Scientist: The target is intestinal fatty acid-binding protein from Xenopus: MAFDGTWKVDRSENYEKFMEVMGVNIVKRKLGAHDNLKVIIQQDGNNFTVKESSTFRNIEIKFTLAQPFEYSLADGTELNGAWFLQDNQLLGTFTRKDNGKVLQTTRQIIGDELVQTYEYEGTESKRIFKRG

The starting binder is this nanobody, numbered sequentially along its chain: QVQLAESGGGLVQPGGSLRLSCSASGGISIGPIAGWYRQAPGKQRELVASILNYRIIYTNYADSVKGRFTISRDNVEKRVYLEMNNLKPEDTAVYYCNALVKPDFYWGQGTQVTVSS

This is the structural model for those sequences.
């Protein structure tokens, strides 16, 4: 499927500011700004397995499109949400369990790159991945 | 404690129509994600339709109901709907609402839909 494969972060836009608005402490923000995140995506129909590998942790996330699941960010922020697939774009909407505020994120293949966007409380960020 | 309530189920002839409705107790707003699921006797629960309402509206439908069912929501009435048209015997099931009522997801108790001559 189009998202399948190993993806390594190549560059980020406004990511440190995004982490600040999300309430990530300065130590974790500085580490996160230099992290070499790798994401392995496997899609089988509506079912996704996403393995995230970084200096902070290795986790496996399984979800089914349009169905709710729980997810914890690397800083421990717990989320409830779901991913939708529309027009070859993954659309994720997640509510933080600690304050009820909404994180919106997208994944899209543009050329040879996986582009992930983030929006939270008016702050936008982007992380761009290349196949590795 | 939040409870979701479904209504609008019943007995209908093939080709008929029903409108299901879902709301949260206490007049609480349903969050950006909701869906309708169904479970027929002896089968696993399956997703029928889902809706994401954040900035713009996105919907998703099971192949078996595309073109016949429509999911929608009304933020003023704080309800999620499933319009079911051209009903078939294979649509017979208990239909459940699942929705985000921030910050958690909740299930309703279910409403029976029976499509029979």

All structures and binding outcomes here are computed predictions, not measurements.

Is the nanobody predicted to bind better with Y54→P/L100→Y?

Colleague: No, far worse. Y54 in CDR2 originally rests against the target's V102 and Q104, and L100 in CDR3 against its T95. The variant has no reliable placement. Proline may distort CDR2, or tyrosine may be too bulky, but the two effects can't be separated. The starting design remains the baseline.

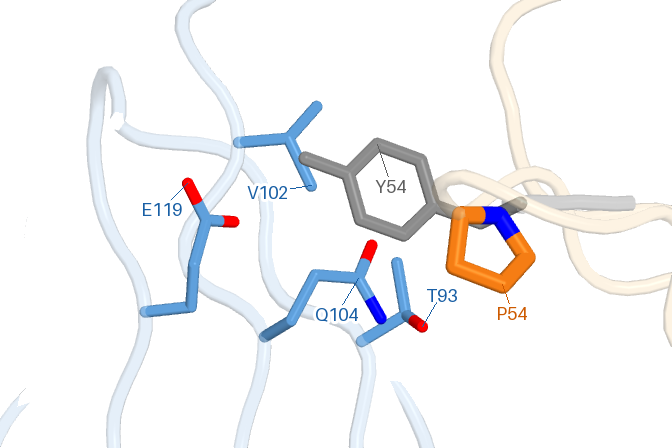
Y54→P is shown near target T93, V102, Q104 and E119, with the old side chain gray, the new one orange and target residues blue. These views use one predicted model apiece and draw its polar contacts as dashes; a bond that most other predictions lack is treated as absent in the text.

Scientist: How is predicted binding affected by Y54→G/N98→D/D104→N?

Colleague: Very negatively, with no convincing complex. Glycine removes the ring lying on the target's V102 and Q104. In CDR3, the mutations add charge at N98, which grazes target P68, and remove it from D104, which hydrogen-bonds to target N80. Any of these could be responsible.

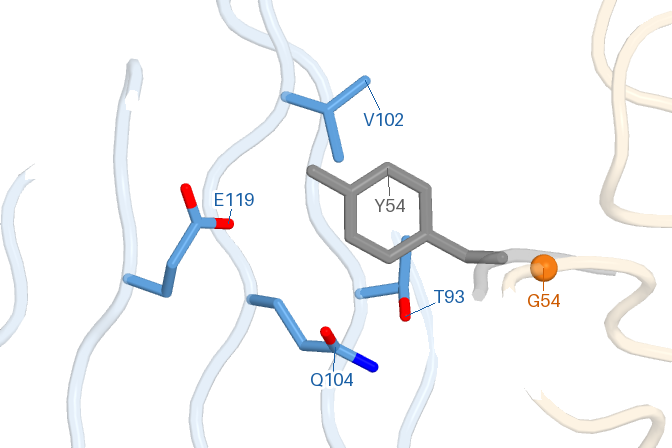
Y54→G is overlaid on the earlier pose, beside target T93, V102, Q104 and E119.

Scientist: Would the P103→D variant be expected to bind less well than the baseline?

Colleague: No, better, and it becomes the baseline. This CDR3 position keeps its backbone hydrogen bond to target N80 but stops packing against target K97. Nearby, the binder's L100 gains contact with target N80, and its K102 forms a backbone hydrogen bond to target T95. Replacing a rigid proline may let the loop settle more closely.

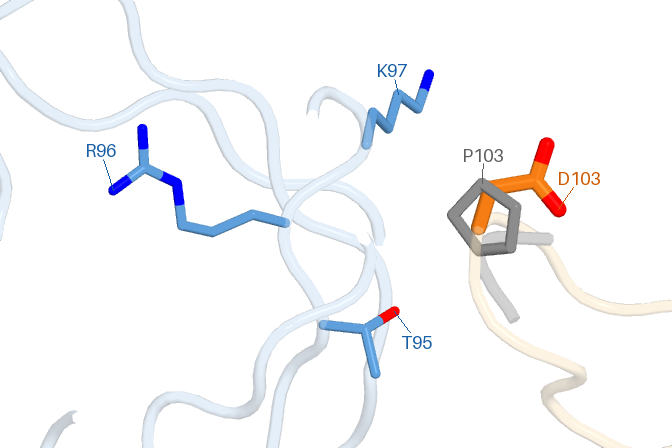
P103→D is shown with target T95, R96 and K97.

Scientist: Up, down or flat: predicted binding after D104→Y?

Colleague: Sharply down. The binder's D104 now only brushes target N80, yet with tyrosine there is no dependable binding mode. So faint a contact doesn't explain the drop, though the large ring may be hard to accommodate.

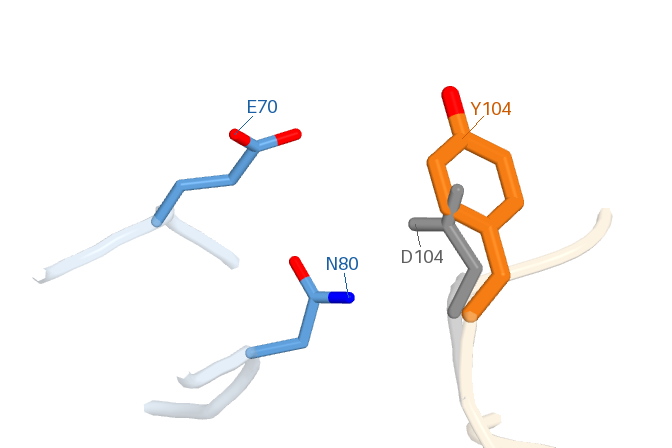
D104→Y appears beside target E70 and N80.

Scientist: Is the I33→L/L52→A variant predicted to bind worse?

Colleague: Yes, worse. In CDR1, leucine keeps I33's contacts with target G81, F84 and T93 but loses A82. In CDR2, L52 covers the target's F84, L91 and T93, whereas alanine reaches only F84. Other contacts form, including binder Y58 and N60 against that same phenylalanine, but CDR3 loses its hydrogen bond to target T95 and its packing on G81. Thinner hydrophobic coverage is a plausible cause.

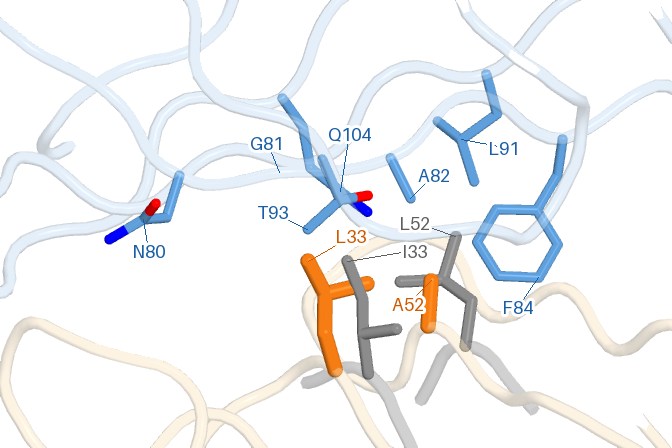
I33→L/L52→A is shown among target G81, A82, F84, L91 and T93.

Scientist: Does the model have the nanobody binding better with L52→H?

Colleague: No, much worse, and it finds no credible pose. Leucine sits on the largely nonpolar patch of target F84, L91 and T93. Histidine is flatter and more polar, so it probably fits that surface poorly.

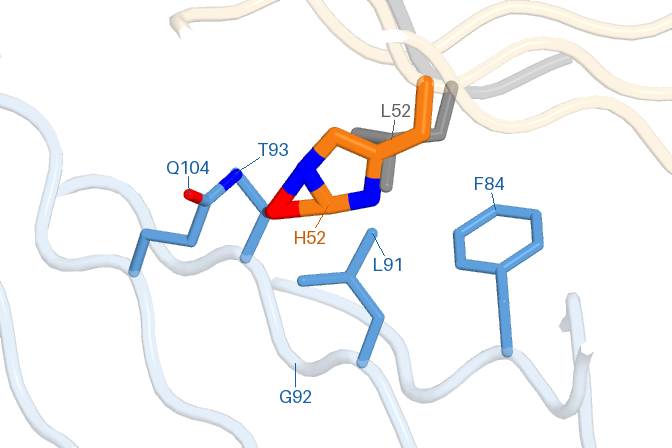
L52→H is shown with target F84, L91, T93 and Q104.

Scientist: What does Y58→P do to predicted binding?

Colleague: It weakens it greatly. Y58 in CDR2 lies against target Q86 and L91 and hydrogen-bonds to Q89, while the variant can't be placed with confidence. Proline removes both ring and hydroxyl, and may also disturb the backbone.

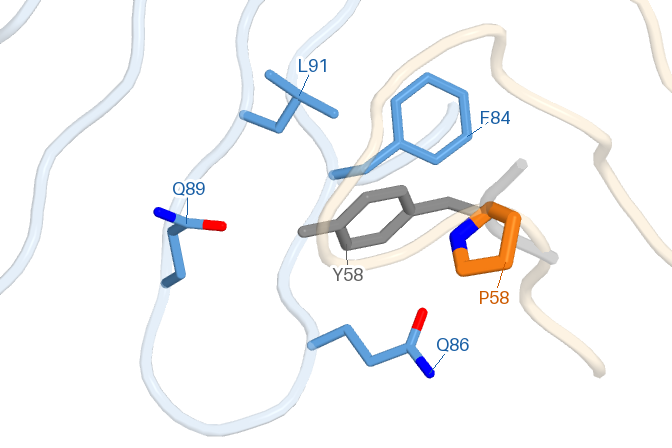
Y58→P is overlaid on the earlier pose, near target F84, Q86, Q89 and L91.

Scientist: Would I33→T/Y54→M/R55→Y bind less well than the baseline in the model?

Colleague: Yes, far less well, and its position becomes uncertain. Threonine brings polarity to where I33 meets target G81, A82, F84 and T93. Methionine replaces the ring against target V102 and Q104. Target E119 also loses two partners, the hydrogen-bonding Y54 and the salt-bridging R55. This trial can't apportion the blame.

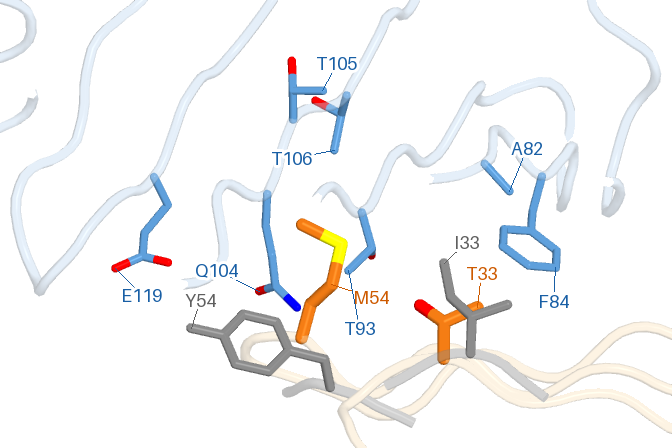
Y54→M and I33→T appear with target A82, F84, T93, Q104 and E119.

Scientist: Does computed binding go up, down or stay flat after R55→G/K102→G?

Colleague: Far down, with no trustworthy pose. Glycine can't replace R55's salt bridge to target E119. K102 bonds to target T95 through its backbone, which glycine could in principle still do. The lost charges or floppier loops might account for it.

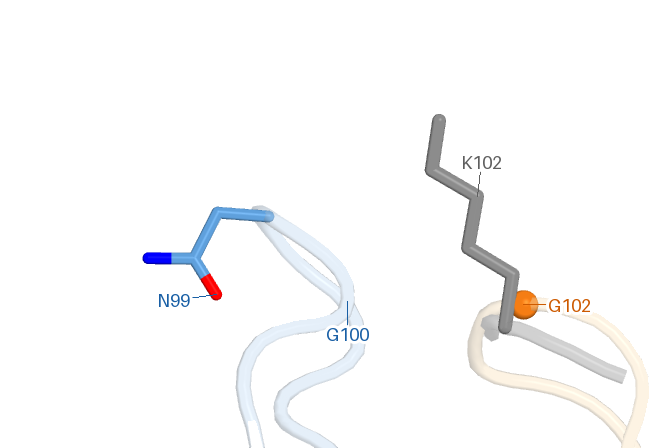
K102→G is overlaid on the earlier pose, near target N99 and G100.

Scientist: Is P32→I/D103→N expected to bind worse?

Colleague: No, better, and both mutations carry forward. In CDR1, position 32 moves from target T93 and T95 to V102, although the neighbouring I33 loses contact with target A82, F84 and T93. N103 keeps the backbone bond to target N80, and now packs against target K97 and hydrogen-bonds to its backbone. Unlike aspartate, asparagine has a side chain that can donate a hydrogen bond. That may help, as may the nonpolar pairing of isoleucine with valine.

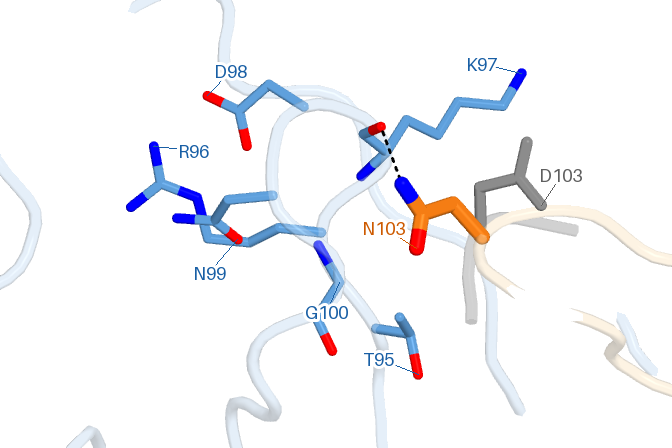
D103→N is shown beside the target stretch from T95 to G100.

Scientist: Is predicted binding better with L52→Y/Y54→Q?

Colleague: No, far worse, and no clear binding mode emerges. Tyrosine may crowd the place where L52 meets target F84 and T93, while glutamine offers target V102 and Q104 no aromatic face.

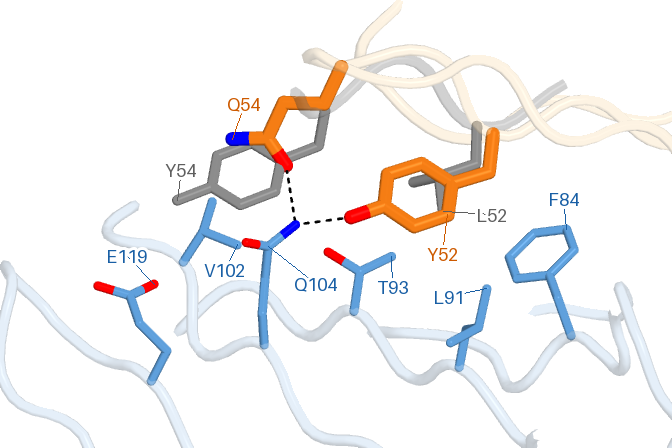
L52→Y/Y54→Q is shown with target F84, L91, T93, V102 and Q104.

Scientist: How does modelled binding respond to L100→F/F105→D?

Colleague: Very badly, leaving the complex poorly defined. In CDR3, L100 touches target T95, and F105 lies over target P68, N80 and G81. Glycine leaves room for a ring to approach the backbone, so a small, charged aspartate is probably a poor substitute, though the added bulk at binder position 100 could also matter.

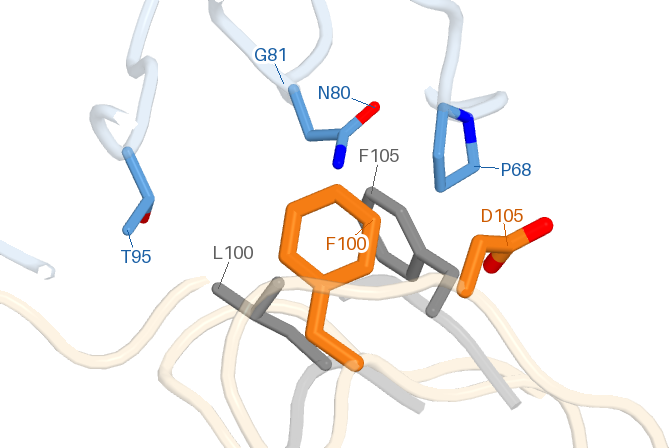
L100→F/F105→D appears with target P68, N80, G81 and T95.

Scientist: Would S50→D/N103→I be predicted to bind less well than the baseline?

Colleague: Yes, much less well, with no reliable placement. S50 in CDR2 lightly touches target A66 and F84, likely an awkward setting for a charge. Isoleucine at 103 has no polar group to offer the backbone of target K97. Either change could be costly.

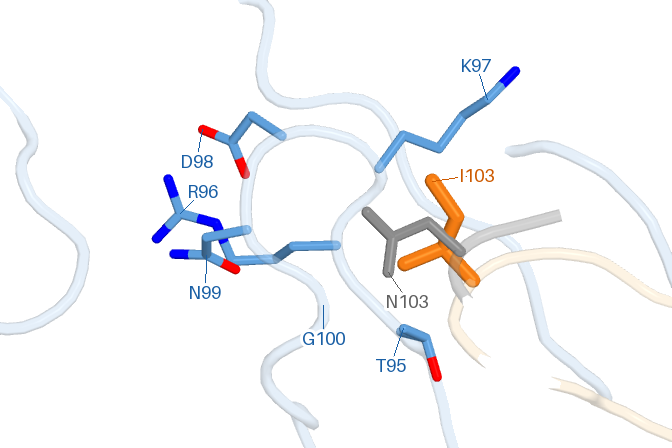
N103→I is shown beside target residues T95 through G100.

Scientist: Up, down or flat: expected binding after Y54→F/L100→V?

Colleague: Steeply down. F54 still rests on target V102 and Q104, while the shorter V100 loses leucine's contact with target T95. The missing hydroxyl or an altered CDR3 shape might matter, but these modest contact changes don't explain so large a fall.

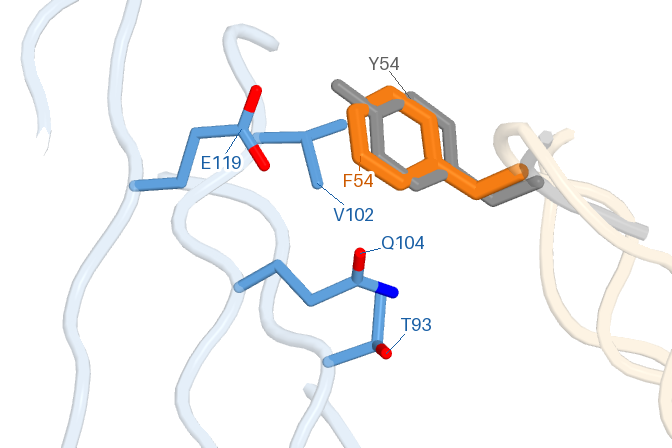
Y54→F is shown with target T93, V102, Q104 and E119.

Scientist: Is S50→P/L52→Y/Y58→F going to bind worse, according to the model?

Colleague: Yes, far worse, without a convincing pose. Proline constrains the backbone near target A66 and F84, tyrosine enlarges the side chain facing target F84 and T93, and phenylalanine removes a hydroxyl near target Q86 and L91. The result fits a preference for leucine at binder position 52 without isolating it.

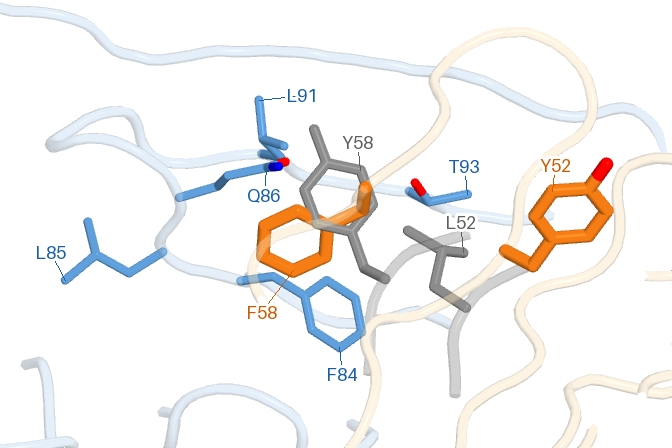
Y58→F and L52→Y appear with target F84, Q86, L91 and T93.

Scientist: Should we expect better binding with Y54→E/L100→R?

Colleague: No, it's predicted to be far worse, with no settled placement. Both mutations put charges where uncharged side chains pack, Y54 against target V102 and Q104, and L100 against target T95. The glutamate might also be repelled by target E119.

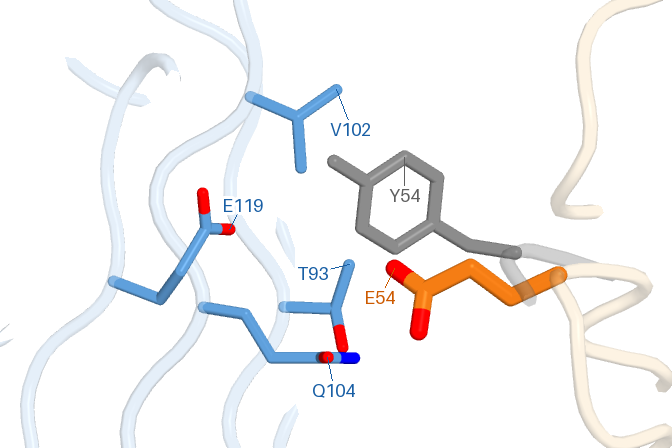
Y54→E is overlaid on the earlier pose, beside target T93, V102, Q104 and E119.

Scientist: How is predicted binding affected by I56→R/K102→G?

Colleague: Positively, so this becomes the baseline. Position 56 in CDR2 has no lasting target contact before or after, and glycine gives up K102's faint touch on target T95. Binder L100 also loses target T95, F105 loses target G81, and D104 loses its hydrogen bond to target N80. The contacts don't explain the gain. Since K102→G is tolerated here, R55→G looks the likelier culprit in their earlier pairing, although the background differs.

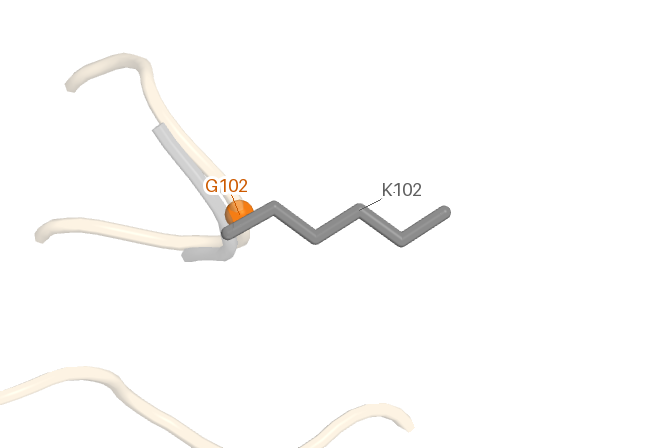
K102→G is shown with no target residue close enough to draw.

Scientist: Would S29→P/N98→W/N103→S be expected to bind less well than the baseline?

Colleague: No, better, and all three are kept. Position 29 in CDR1 makes no steady target contact either way. Where N98 only grazes target P68, tryptophan packs against both Q67 and P68. S103 keeps the backbone bond to target N80 and the packing on K97, while its other hydrogen bond shifts from the backbone of K97 to that of R96. Binder I33 regains target A82, and S50 now packs against target A66 and bonds to its backbone. Fuller coverage of that target loop may drive the gain, but no mutation is tested alone.

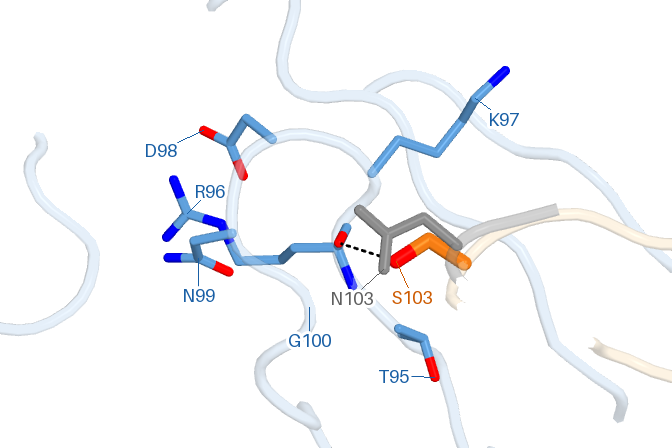
N103→S is shown beside target T95 through G100, including R96 and K97.

Scientist: Which design comes out best overall?

Colleague: The one carrying S29→P/P32→I/I56→R/N98→W/K102→G/P103→S. It has a confidently modelled interface and is predicted to bind far better than the start. Its sequence is: QVQLAESGGGLVQPGGSLRLSCSASGGIPIGIIAGWYRQAPGKQRELVASILNYRRIYTNYADSVKGRFTISRDNVEKRVYLEMNNLKPEDTAVYYCWALVGSDFYWGQGTQVTVSS

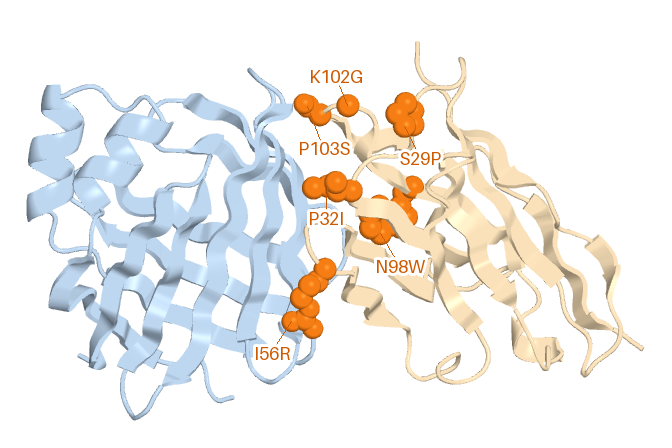
The whole final complex is shown with the target pale blue, the binder pale orange and side chains that differ from the start as orange spheres.

Scientist: So what does this target want from a binder?

Colleague: The predictions favor nonpolar and aromatic side chains across its strands: binder I32 on target V102, I33 on G81 and A82, L52 on F84 and T93, Y54 on T93, V102 and Q104, Y58 on Q86 and L91, and F105 on N80, G81 and nearby P68. The target's loop from A66 to P68 takes the binder's large W98 and small, polar S50, supported by framework Y37, L47, N60 and W107.

At binder position 103, they favor a small polar residue such as serine or asparagine, bonding to the target backbone around R96 and K97 while its own backbone holds target N80. Salt bridges join binder R55 to target E119 and binder D104 to target K97.

Single mutations argue against histidine at binder position 52, proline at 58 and tyrosine at 104. With less certainty, because the mutations come in combinations, the predictions also discourage replacing Y54, removing R55's charge, or putting charges at 50, 100 or 105.